The target is bacterial small ribosomal subunit protein bS20, which binds ribosomal RNA. The site lies mainly on two helical stretches, where lysines and arginines surround a few hydrophobic side chains and a glutamate.

Target sequence: MANIKSAIKRARQNTKRNALKSSQRATTRTAVKAVLNAVEENNKDSAKEALAKAEKTLDSMAGKKVITKNKASRTKSRLSKKVKALT

Starting binder, a nanobody: QVQLVESGGGLVQAGGSLRLSCAASESLSSFSRIGWFRQAPGPEREFVATIDFDIDITYYRNSVKGRFTISRDNAKNTVYLQMNNMKPEDTAVYYCAARSPRSDPTRRGYDYWGQGTQVTVSS

Predicted complex (target, then binder):
Amino acid sequence: MANIKSAIKRARQNTKRNALKSSQRATTRTAVKAVLNAVEENNKDSAKEALAKAEKTLDSMAGKKVITKNKASRTKSRLSKKVKALT
Amino acid sequence: QVQLVESGGGLVQAGGSLRLSCAASESLSSFSRIGWFRQAPGPEREFVATIDFDIDITYYRNSVKGRFTISRDNAKNTVYLQMNNMKPEDTAVYYCAARSPRSDPTRRGYDYWGQGTQVTVSS
Repeated sequence: MANIKSAIKRARQNTKRNALKSSQRATTRTAVKAVLNAVEENNKDSAKEALAKAEKTLDSMAGKKVITKNKASRTKSRLSKKVKALT
Repeated sequence: QVQLVESGGGLVQAGGSLRLSCAASESLSSFSRIGWFRQAPGPEREFVATIDFDIDITYYRNSVKGRFTISRDNAKNTVYLQMNNMKPEDTAVYYCAARSPRSDPTRRGYDYWGQGTQVTVSS
């Protein structure tokens, strides 16, 4: 009977953990989309502001292992280049 | 030579739906991004929706979020724009555009453009 209660507890914890990771991935995508939208609309000031926020979000999510450090670094580099092209 | 061909335009009543297609002459994996633009009577083409293959994300002009969805069928080399709850201000010629991954990263913009398809939304 103890093994069944422990399994139920682990399943509930896994459900909460998965919901958190899903929310964190959505937050990351939203920050990236804000940069890309501003770049497509050729709004340099908005793109720079969105880039700063996206870099903080990507770094935070890499620290939480929601994304890898390599993915965060590549994404930041790609976004920075797109914003620089607005000049 | 890369060719992009739009289809699916036409006349629709306000609140209606249309689905646009953009058929590419080569694999969609040949591009870094593909997007939809539109030009109403007036000065400039405006961004509508894009798939960015480098970052694996789709994104939209704010005025169409929640109404328009960009998608793809890799087997058919085709990108779609599903336009729902259409409004008279959506009336425009819609263009498909694609960017080569070899384009100079210091230049913005798209390398290939279709001929456009007219979309008209009546009130």

Residues are numbered sequentially along each chain, not by an antibody scheme. All structures and binding effects here are computed predictions, not experimental findings. Each variant is built on the working design, which is replaced only when a variant improves on it.

## Variant 1

Problem: In the binder's CDR2 loop, Asp54 makes a backbone hydrogen bond to target Arg78, and Ile55 touches target Leu36, Arg78 and Leu79. How does D54E+I55L change affinity?

Solution: It probably raises it, and both changes carry forward. Glu54 keeps the bond, while Leu55 trades target Leu79 for Thr75. Fit may improve, but neither change can be credited alone.

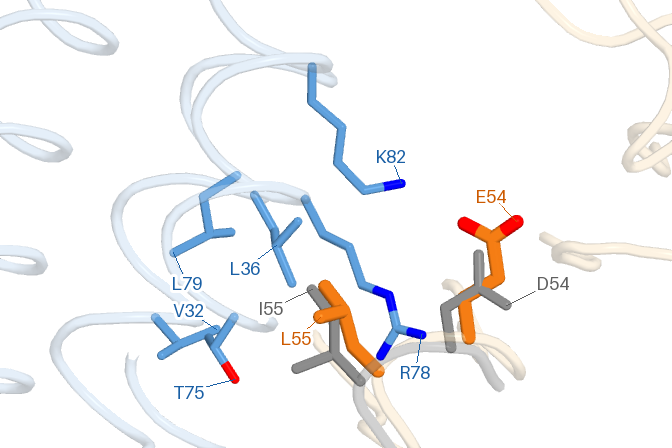
D54E+I55L near target Leu36, Thr75 and Arg78, with old side chains gray, new ones orange and target residues blue. Dashes in these pictures mark polar contacts in a single prediction; only those that persist from model to model count as bonds in the text.

## Variant 2

Problem: Binder Thr58 makes a backbone hydrogen bond to target Lys33. Binder Tyr59 lies against target Lys33 and Leu36 and hydrogen-bonds to Glu40. Does T58E+Y59V help or hurt?

Solution: Neither, in the prediction. Both bonds go, but Val59 still packs there, and a new salt bridge from binder Arg33 to target Glu40 may compensate.

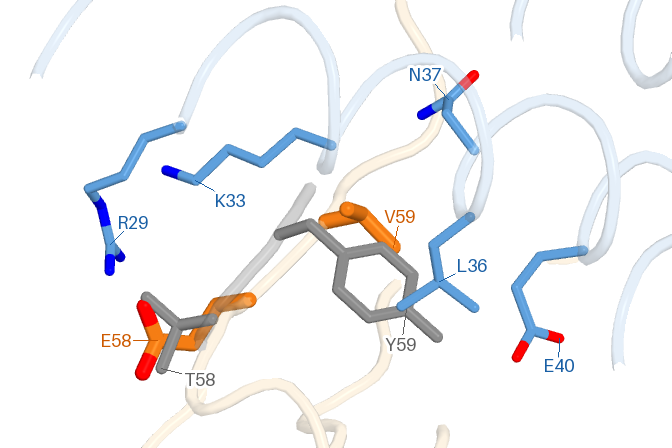
T58E+Y59V near target Lys33, Leu36 and Glu40.

## Variant 3

Problem: Binder Glu54 and Tyr59 bond to target Arg78 and Glu40, respectively. Does E54D+Y59R compromise recognition?

Solution: Yes, predicted recognition suffers badly, with no reliable pose. Aspartate merely restores the starting residue, so suspicion falls on arginine beside the target's positive Lys33.

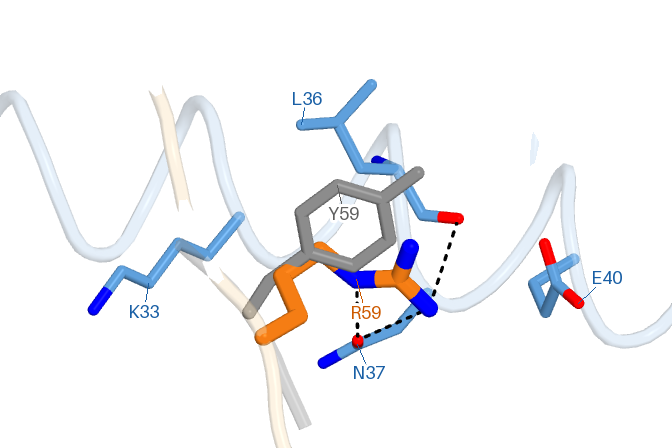
Y59R near target Lys33, Leu36 and Glu40.

## Variant 4

Problem: In the binder's CDR3, Thr106 grazes target Ala85, and Arg108 contacts target Asn42 and Leu86. How does T106S+R108P change affinity?

Solution: It probably leaves it unchanged. Pro108 rests on target Ala85, and binder Asp56 gains a backbone hydrogen bond to target Arg29. The arginine's contacts seem replaceable.

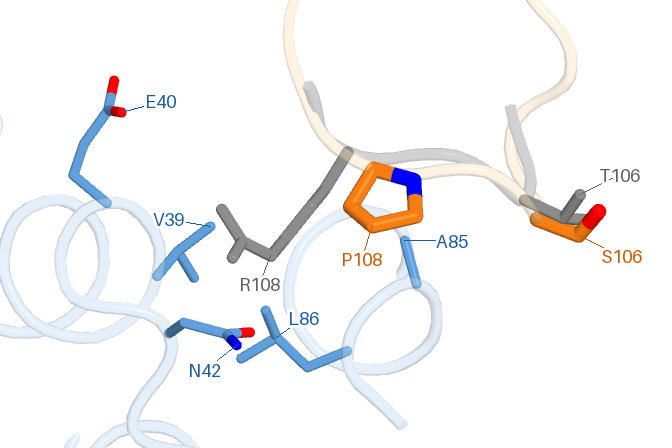
T106S+R108P near target Asn42, Ala85 and Leu86.

## Variant 5

Problem: Binder Glu54 bonds to target Arg78, while binder Arg107 hardly reaches target Ala85. Does E54W+R107Y help or hurt?

Solution: It hurts predicted binding greatly, and no dependable complex emerges. A bulky, neutral ring may suit the positive surroundings of position 54 poorly.

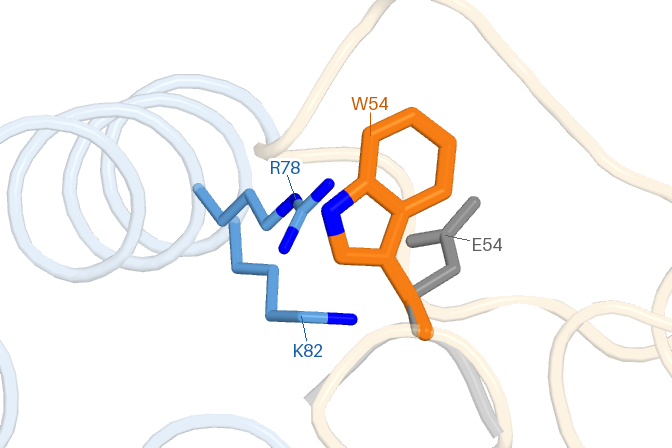
E54W laid onto the earlier pose, near target Arg78 and Lys82.

## Variant 6

Problem: Binder Ile57 touches target Arg29, Val32 and Lys33, and binder Tyr59 reaches target Glu40. Does I57V+Y59V compromise recognition?

Solution: No, modelled recognition is about the same. The smaller valines keep only target Lys33 and Leu36 between them, but binder Arg33 again pairs with target Glu40, possibly offsetting the loss.

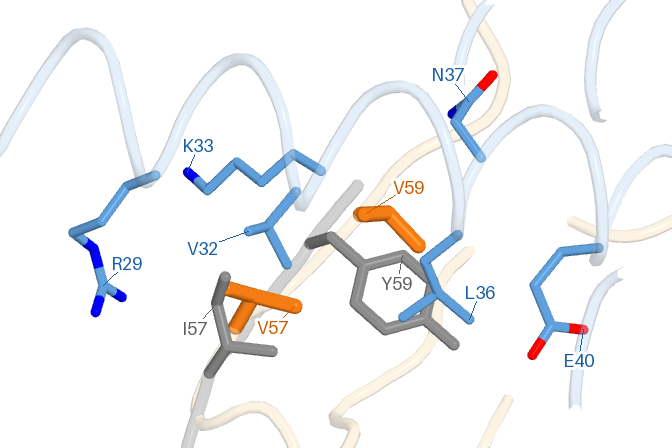
I57V+Y59V near target Val32, Lys33 and Leu36.

## Variant 7

Problem: Binder Glu54 sits by target Arg78, and binder Arg107 skims target Ala85. How does E54Q+R107L change affinity?

Solution: It probably lowers it sharply. The contacts persist and so do not explain the drop. Glutamine's lack of negative charge may matter.

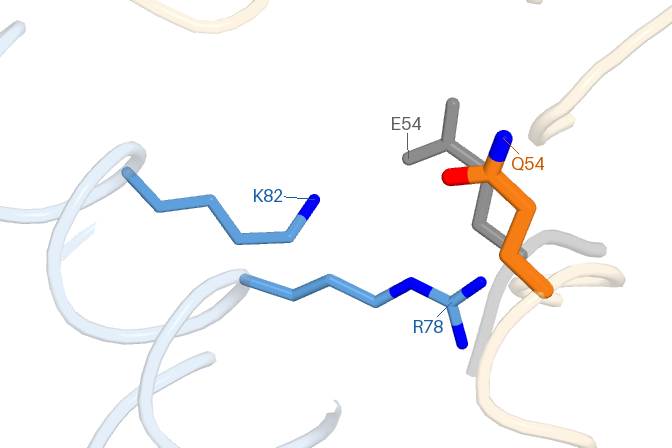
E54Q near target Arg78 and Lys82.

## Variant 8

Problem: Arg33, in the binder's CDR1, lies near the like-charged target Lys82. Binder Ile57 covers target Val32. Does R33V+I57F help or hurt?

Solution: It hurts severely in the prediction, leaving no trustworthy pose. Crowding by the phenyl ring may outweigh any relief from repulsion.

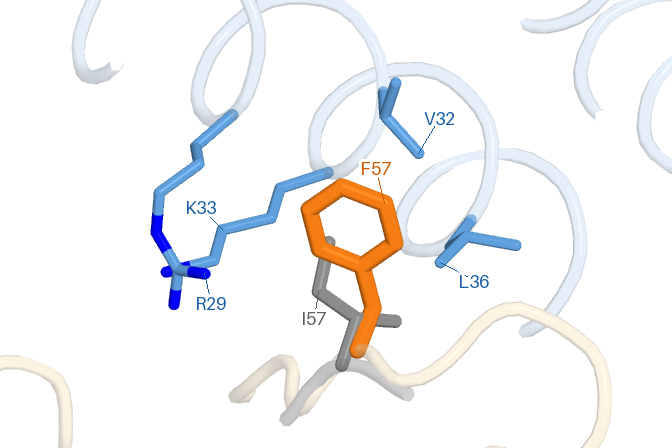
I57F near target Arg29, Val32 and Lys33.

## Variant 9

Problem: Binder Arg33 neighbors target Lys82, and binder Pro105 brushes target Ala85. Does R33Y+P105Y compromise recognition?

Solution: No, predicted recognition is essentially unaffected. Both tyrosines make only glancing contact. Binder Thr50 loses its hydrogen bond to target Glu40, perhaps cancelling any benefit of reduced repulsion.

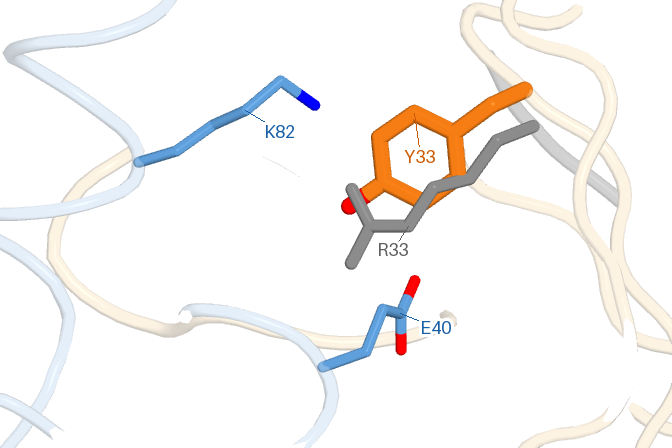
R33Y near target Glu40 and Lys82.

## Variant 10

Problem: Binder Tyr59 spans target Lys33, Leu36 and Glu40, while binder Thr106 grazes target Ala85. How does Y59N+T106K change affinity?

Solution: It probably lowers it greatly. Target Glu40 loses hydrogen bonds from binder positions 50 and 59, though it gains the Arg33 salt bridge. Polar asparagine may cover the helix less well than valine, and lysine adds charge near a positive surface.

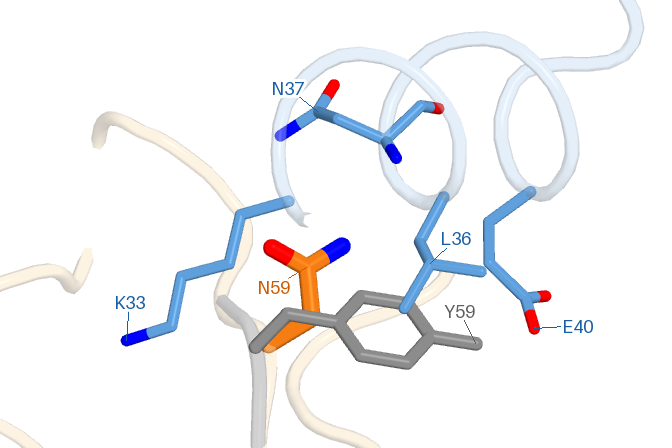
Y59N near target Leu36, Asn37 and Glu40.

## Variant 11

Problem: Binder Asp52 forms a salt bridge with target Lys82, and binder Leu55 nestles against target Leu36, Thr75 and Arg78. Does D52G+L55K help or hurt?

Solution: It hurts modelled binding badly, and the pose becomes uncertain. Removing an acid and adding a base plausibly turns attraction into repulsion.

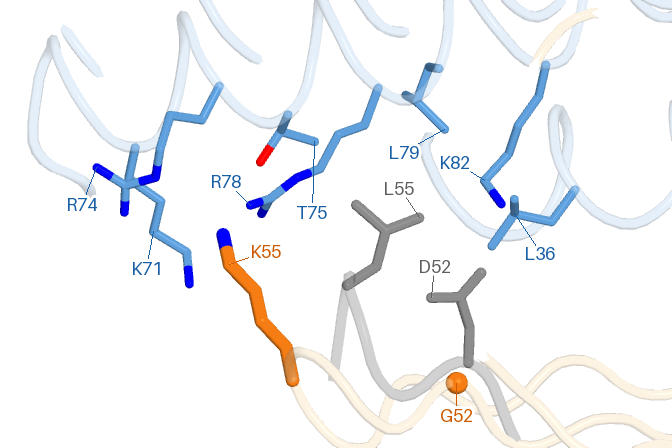
D52G+L55K laid onto the earlier pose, near target Leu36, Arg78 and Lys82.

## Variant 12

Problem: Binder Asp56 and Pro105 lightly touch target Arg29 and Ala85, respectively. Does D56E+P105I compromise recognition?

Solution: No, recognition is expected to stay much the same. Glu56 finds no lasting contact and Ile105 remains peripheral, which probably explains the tolerance.

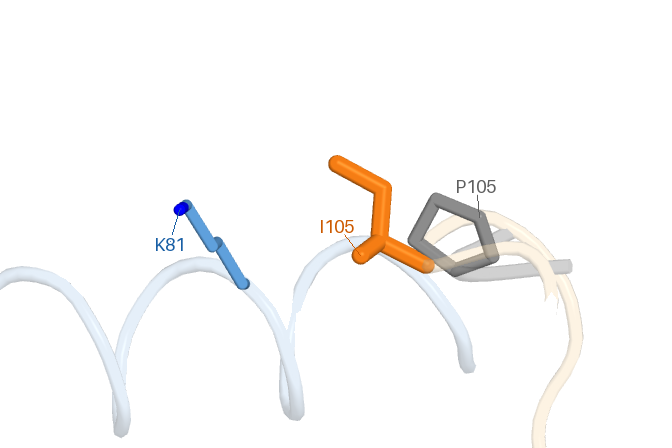
P105I near target Lys81.

## Variant 13

Problem: Binder Ile57 rests on target Val32, and binder Tyr110 hydrogen-bonds to target Glu40. How does I57W+Y110D change affinity?

Solution: It probably lowers it steeply, with no convincing pose. Tryptophan may be too large, and aspartate would put one acid beside another.

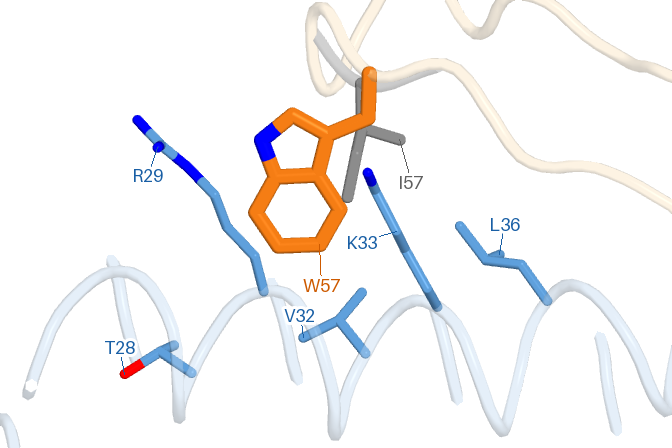
I57W near target Arg29, Val32 and Lys33.

## Variant 14

Problem: Binder Glu54 bonds to target Arg78, and binder Asp56 skirts target Arg29. Does E54V+D56N help or hurt?

Solution: It hurts predicted binding greatly. Val54 touches target Arg78 without the backbone bond. Losing two negative charges likely weakens attraction to this basic site.

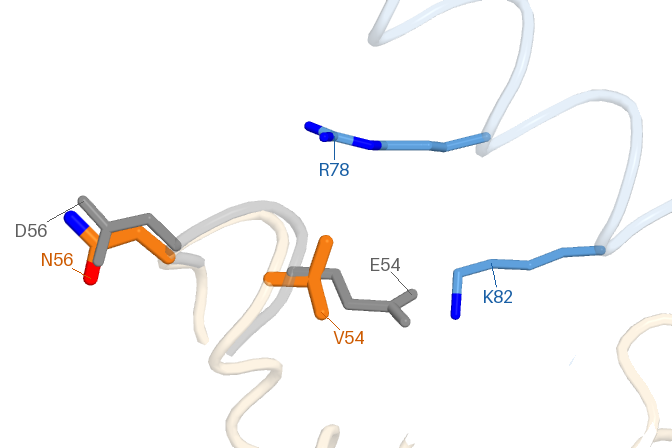
E54V+D56N with target Arg78 and Lys82.

## Variant 15

Problem: Binder Asp52 pairs with target Lys82, and binder Thr58 has a backbone bond to target Lys33. Does D52N+T58S compromise recognition?

Solution: Yes, computed recognition is severely compromised, and the binder cannot be placed reliably. Since position 58 tolerates glutamate in variant 2, losing the charge at 52 is the likelier cause.

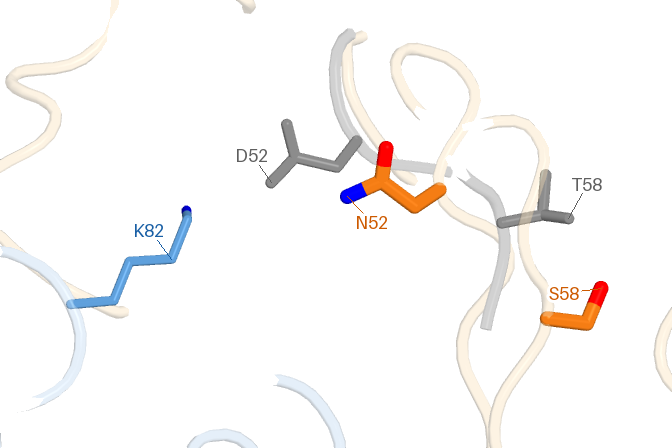
D52N+T58S with target Lys82.

## Variant 16

Problem: Binder Leu55 contacts both target helices, and binder Tyr110 bonds to target Glu40. How does L55W+Y110K change affinity?

Solution: It probably lowers it greatly. The pose shifts, with Trp55 reaching target Leu58, Ile67 and Lys71 and Lys110 lacking a stable partner. Bonds to target Glu40, Arg78 and Lys82 disappear, and the new packing apparently cannot replace them.

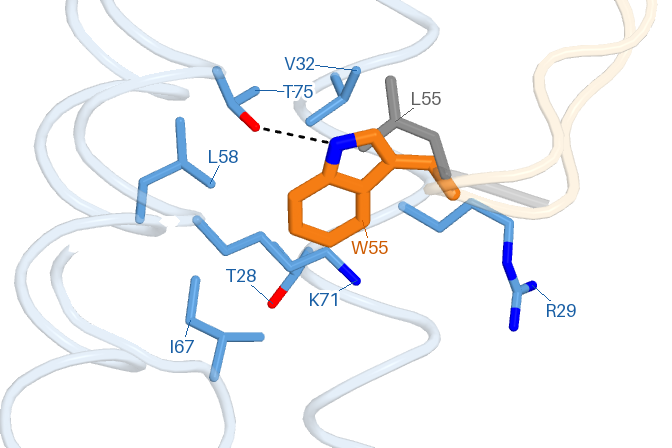
L55W with the old binder laid onto the new pose, near target Val32, Leu58, Ile67 and Thr75.

## Variant 17

Problem: Binder Pro101 has no consistent target contact, and binder Thr106 just reaches target Ala85. Does P101A+T106Y help or hurt?

Solution: It helps predicted binding, and both changes carry forward. Tyr106 lies against target Lys81 and Lys84, and binder Pro105 now meets Lys81 too. The ring probably suits the lysines' hydrocarbon stems, although Ala101, still out of contact, could contribute through loop shape.

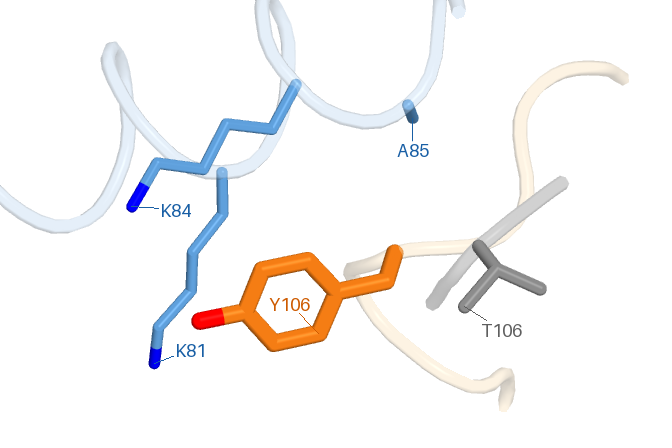
T106Y near target Lys81, Lys84 and Ala85.

## Variant 18

Problem: Binder Ile57 touches target Arg29, Val32 and Lys33, and binder Pro105 meets target Lys81. Does I57L+P105F compromise recognition?

Solution: Yes, predicted recognition is weaker. Leu57 loses target Lys33, binder Tyr60 loses its backbone bond to target Asn37, and binder Tyr106 leaves both lysines. Proline, replaceable earlier, may now help position Tyr106.

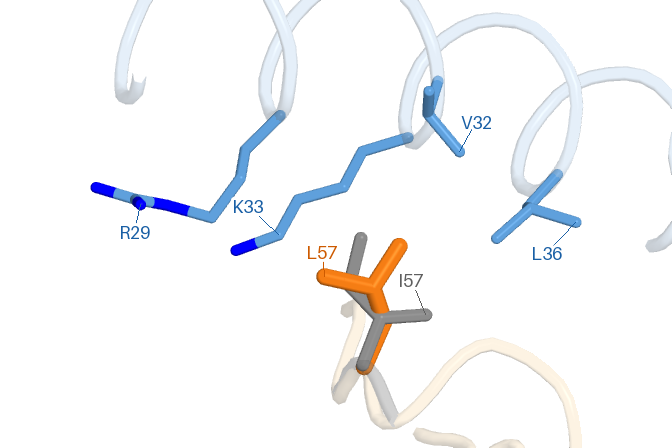
I57L near target Arg29, Val32 and Lys33.

## Variant 19

Problem: Binder Arg33 lies near target Lys82, and binder Tyr110 bonds to target Glu40. How does R33Q+Y110K change affinity?

Solution: It probably lowers it sharply, with no credible pose. Position 33 tolerates tyrosine in variant 9, so the loss of Tyr110 is the stronger suspect.

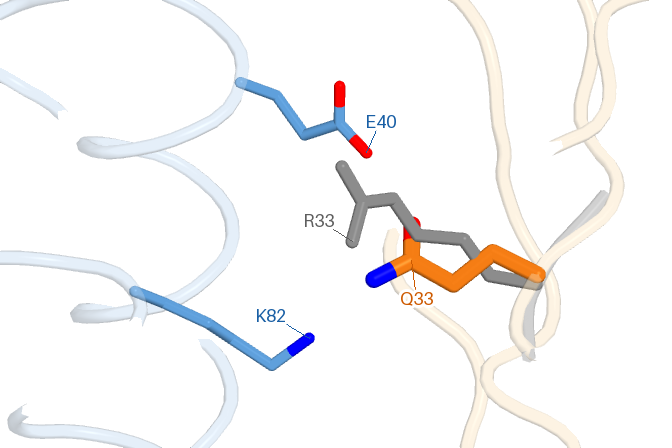
R33Q laid onto the earlier pose, near target Glu40 and Lys82.

## The final design

The best design is variant 17, carrying D54E+I55L+P101A+T106Y. It is predicted to bind far better than the start.

Final sequence: QVQLVESGGGLVQAGGSLRLSCAASESLSSFSRIGWFRQAPGPEREFVATIDFELDITYYRNSVKGRFTISRDNAKNTVYLQMNNMKPEDTAVYYCAARSARSDPYRRGYDYWGQGTQVTVSS

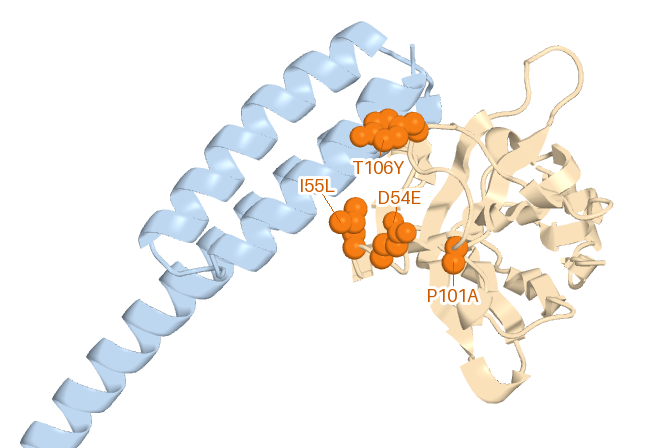
The final complex, with the target pale blue, the binder pale orange and side chains that differ from the start as orange spheres.

Because changes come in pairs, preferences at single positions are inferences. In the binder's CDR2, the predictions favor acids at 52 and 54, facing target Lys82 and Arg78, and medium aliphatic side chains at 55 and 57, against target Leu36 and Val32. Binder position 59 suits tyrosine or valine. In CDR3, they favor Tyr110, which joins binder Thr50 in bonding to target Glu40, and Tyr106 with Pro105 beside the target's lysines. Binder positions 58 and 108 appear more forgiving.

The predictions argue against neutralizing the acids at 52 and 54, putting large rings at 55 or 57, adding positive charge at 55 or 59, and swapping Tyr110 for a charged residue.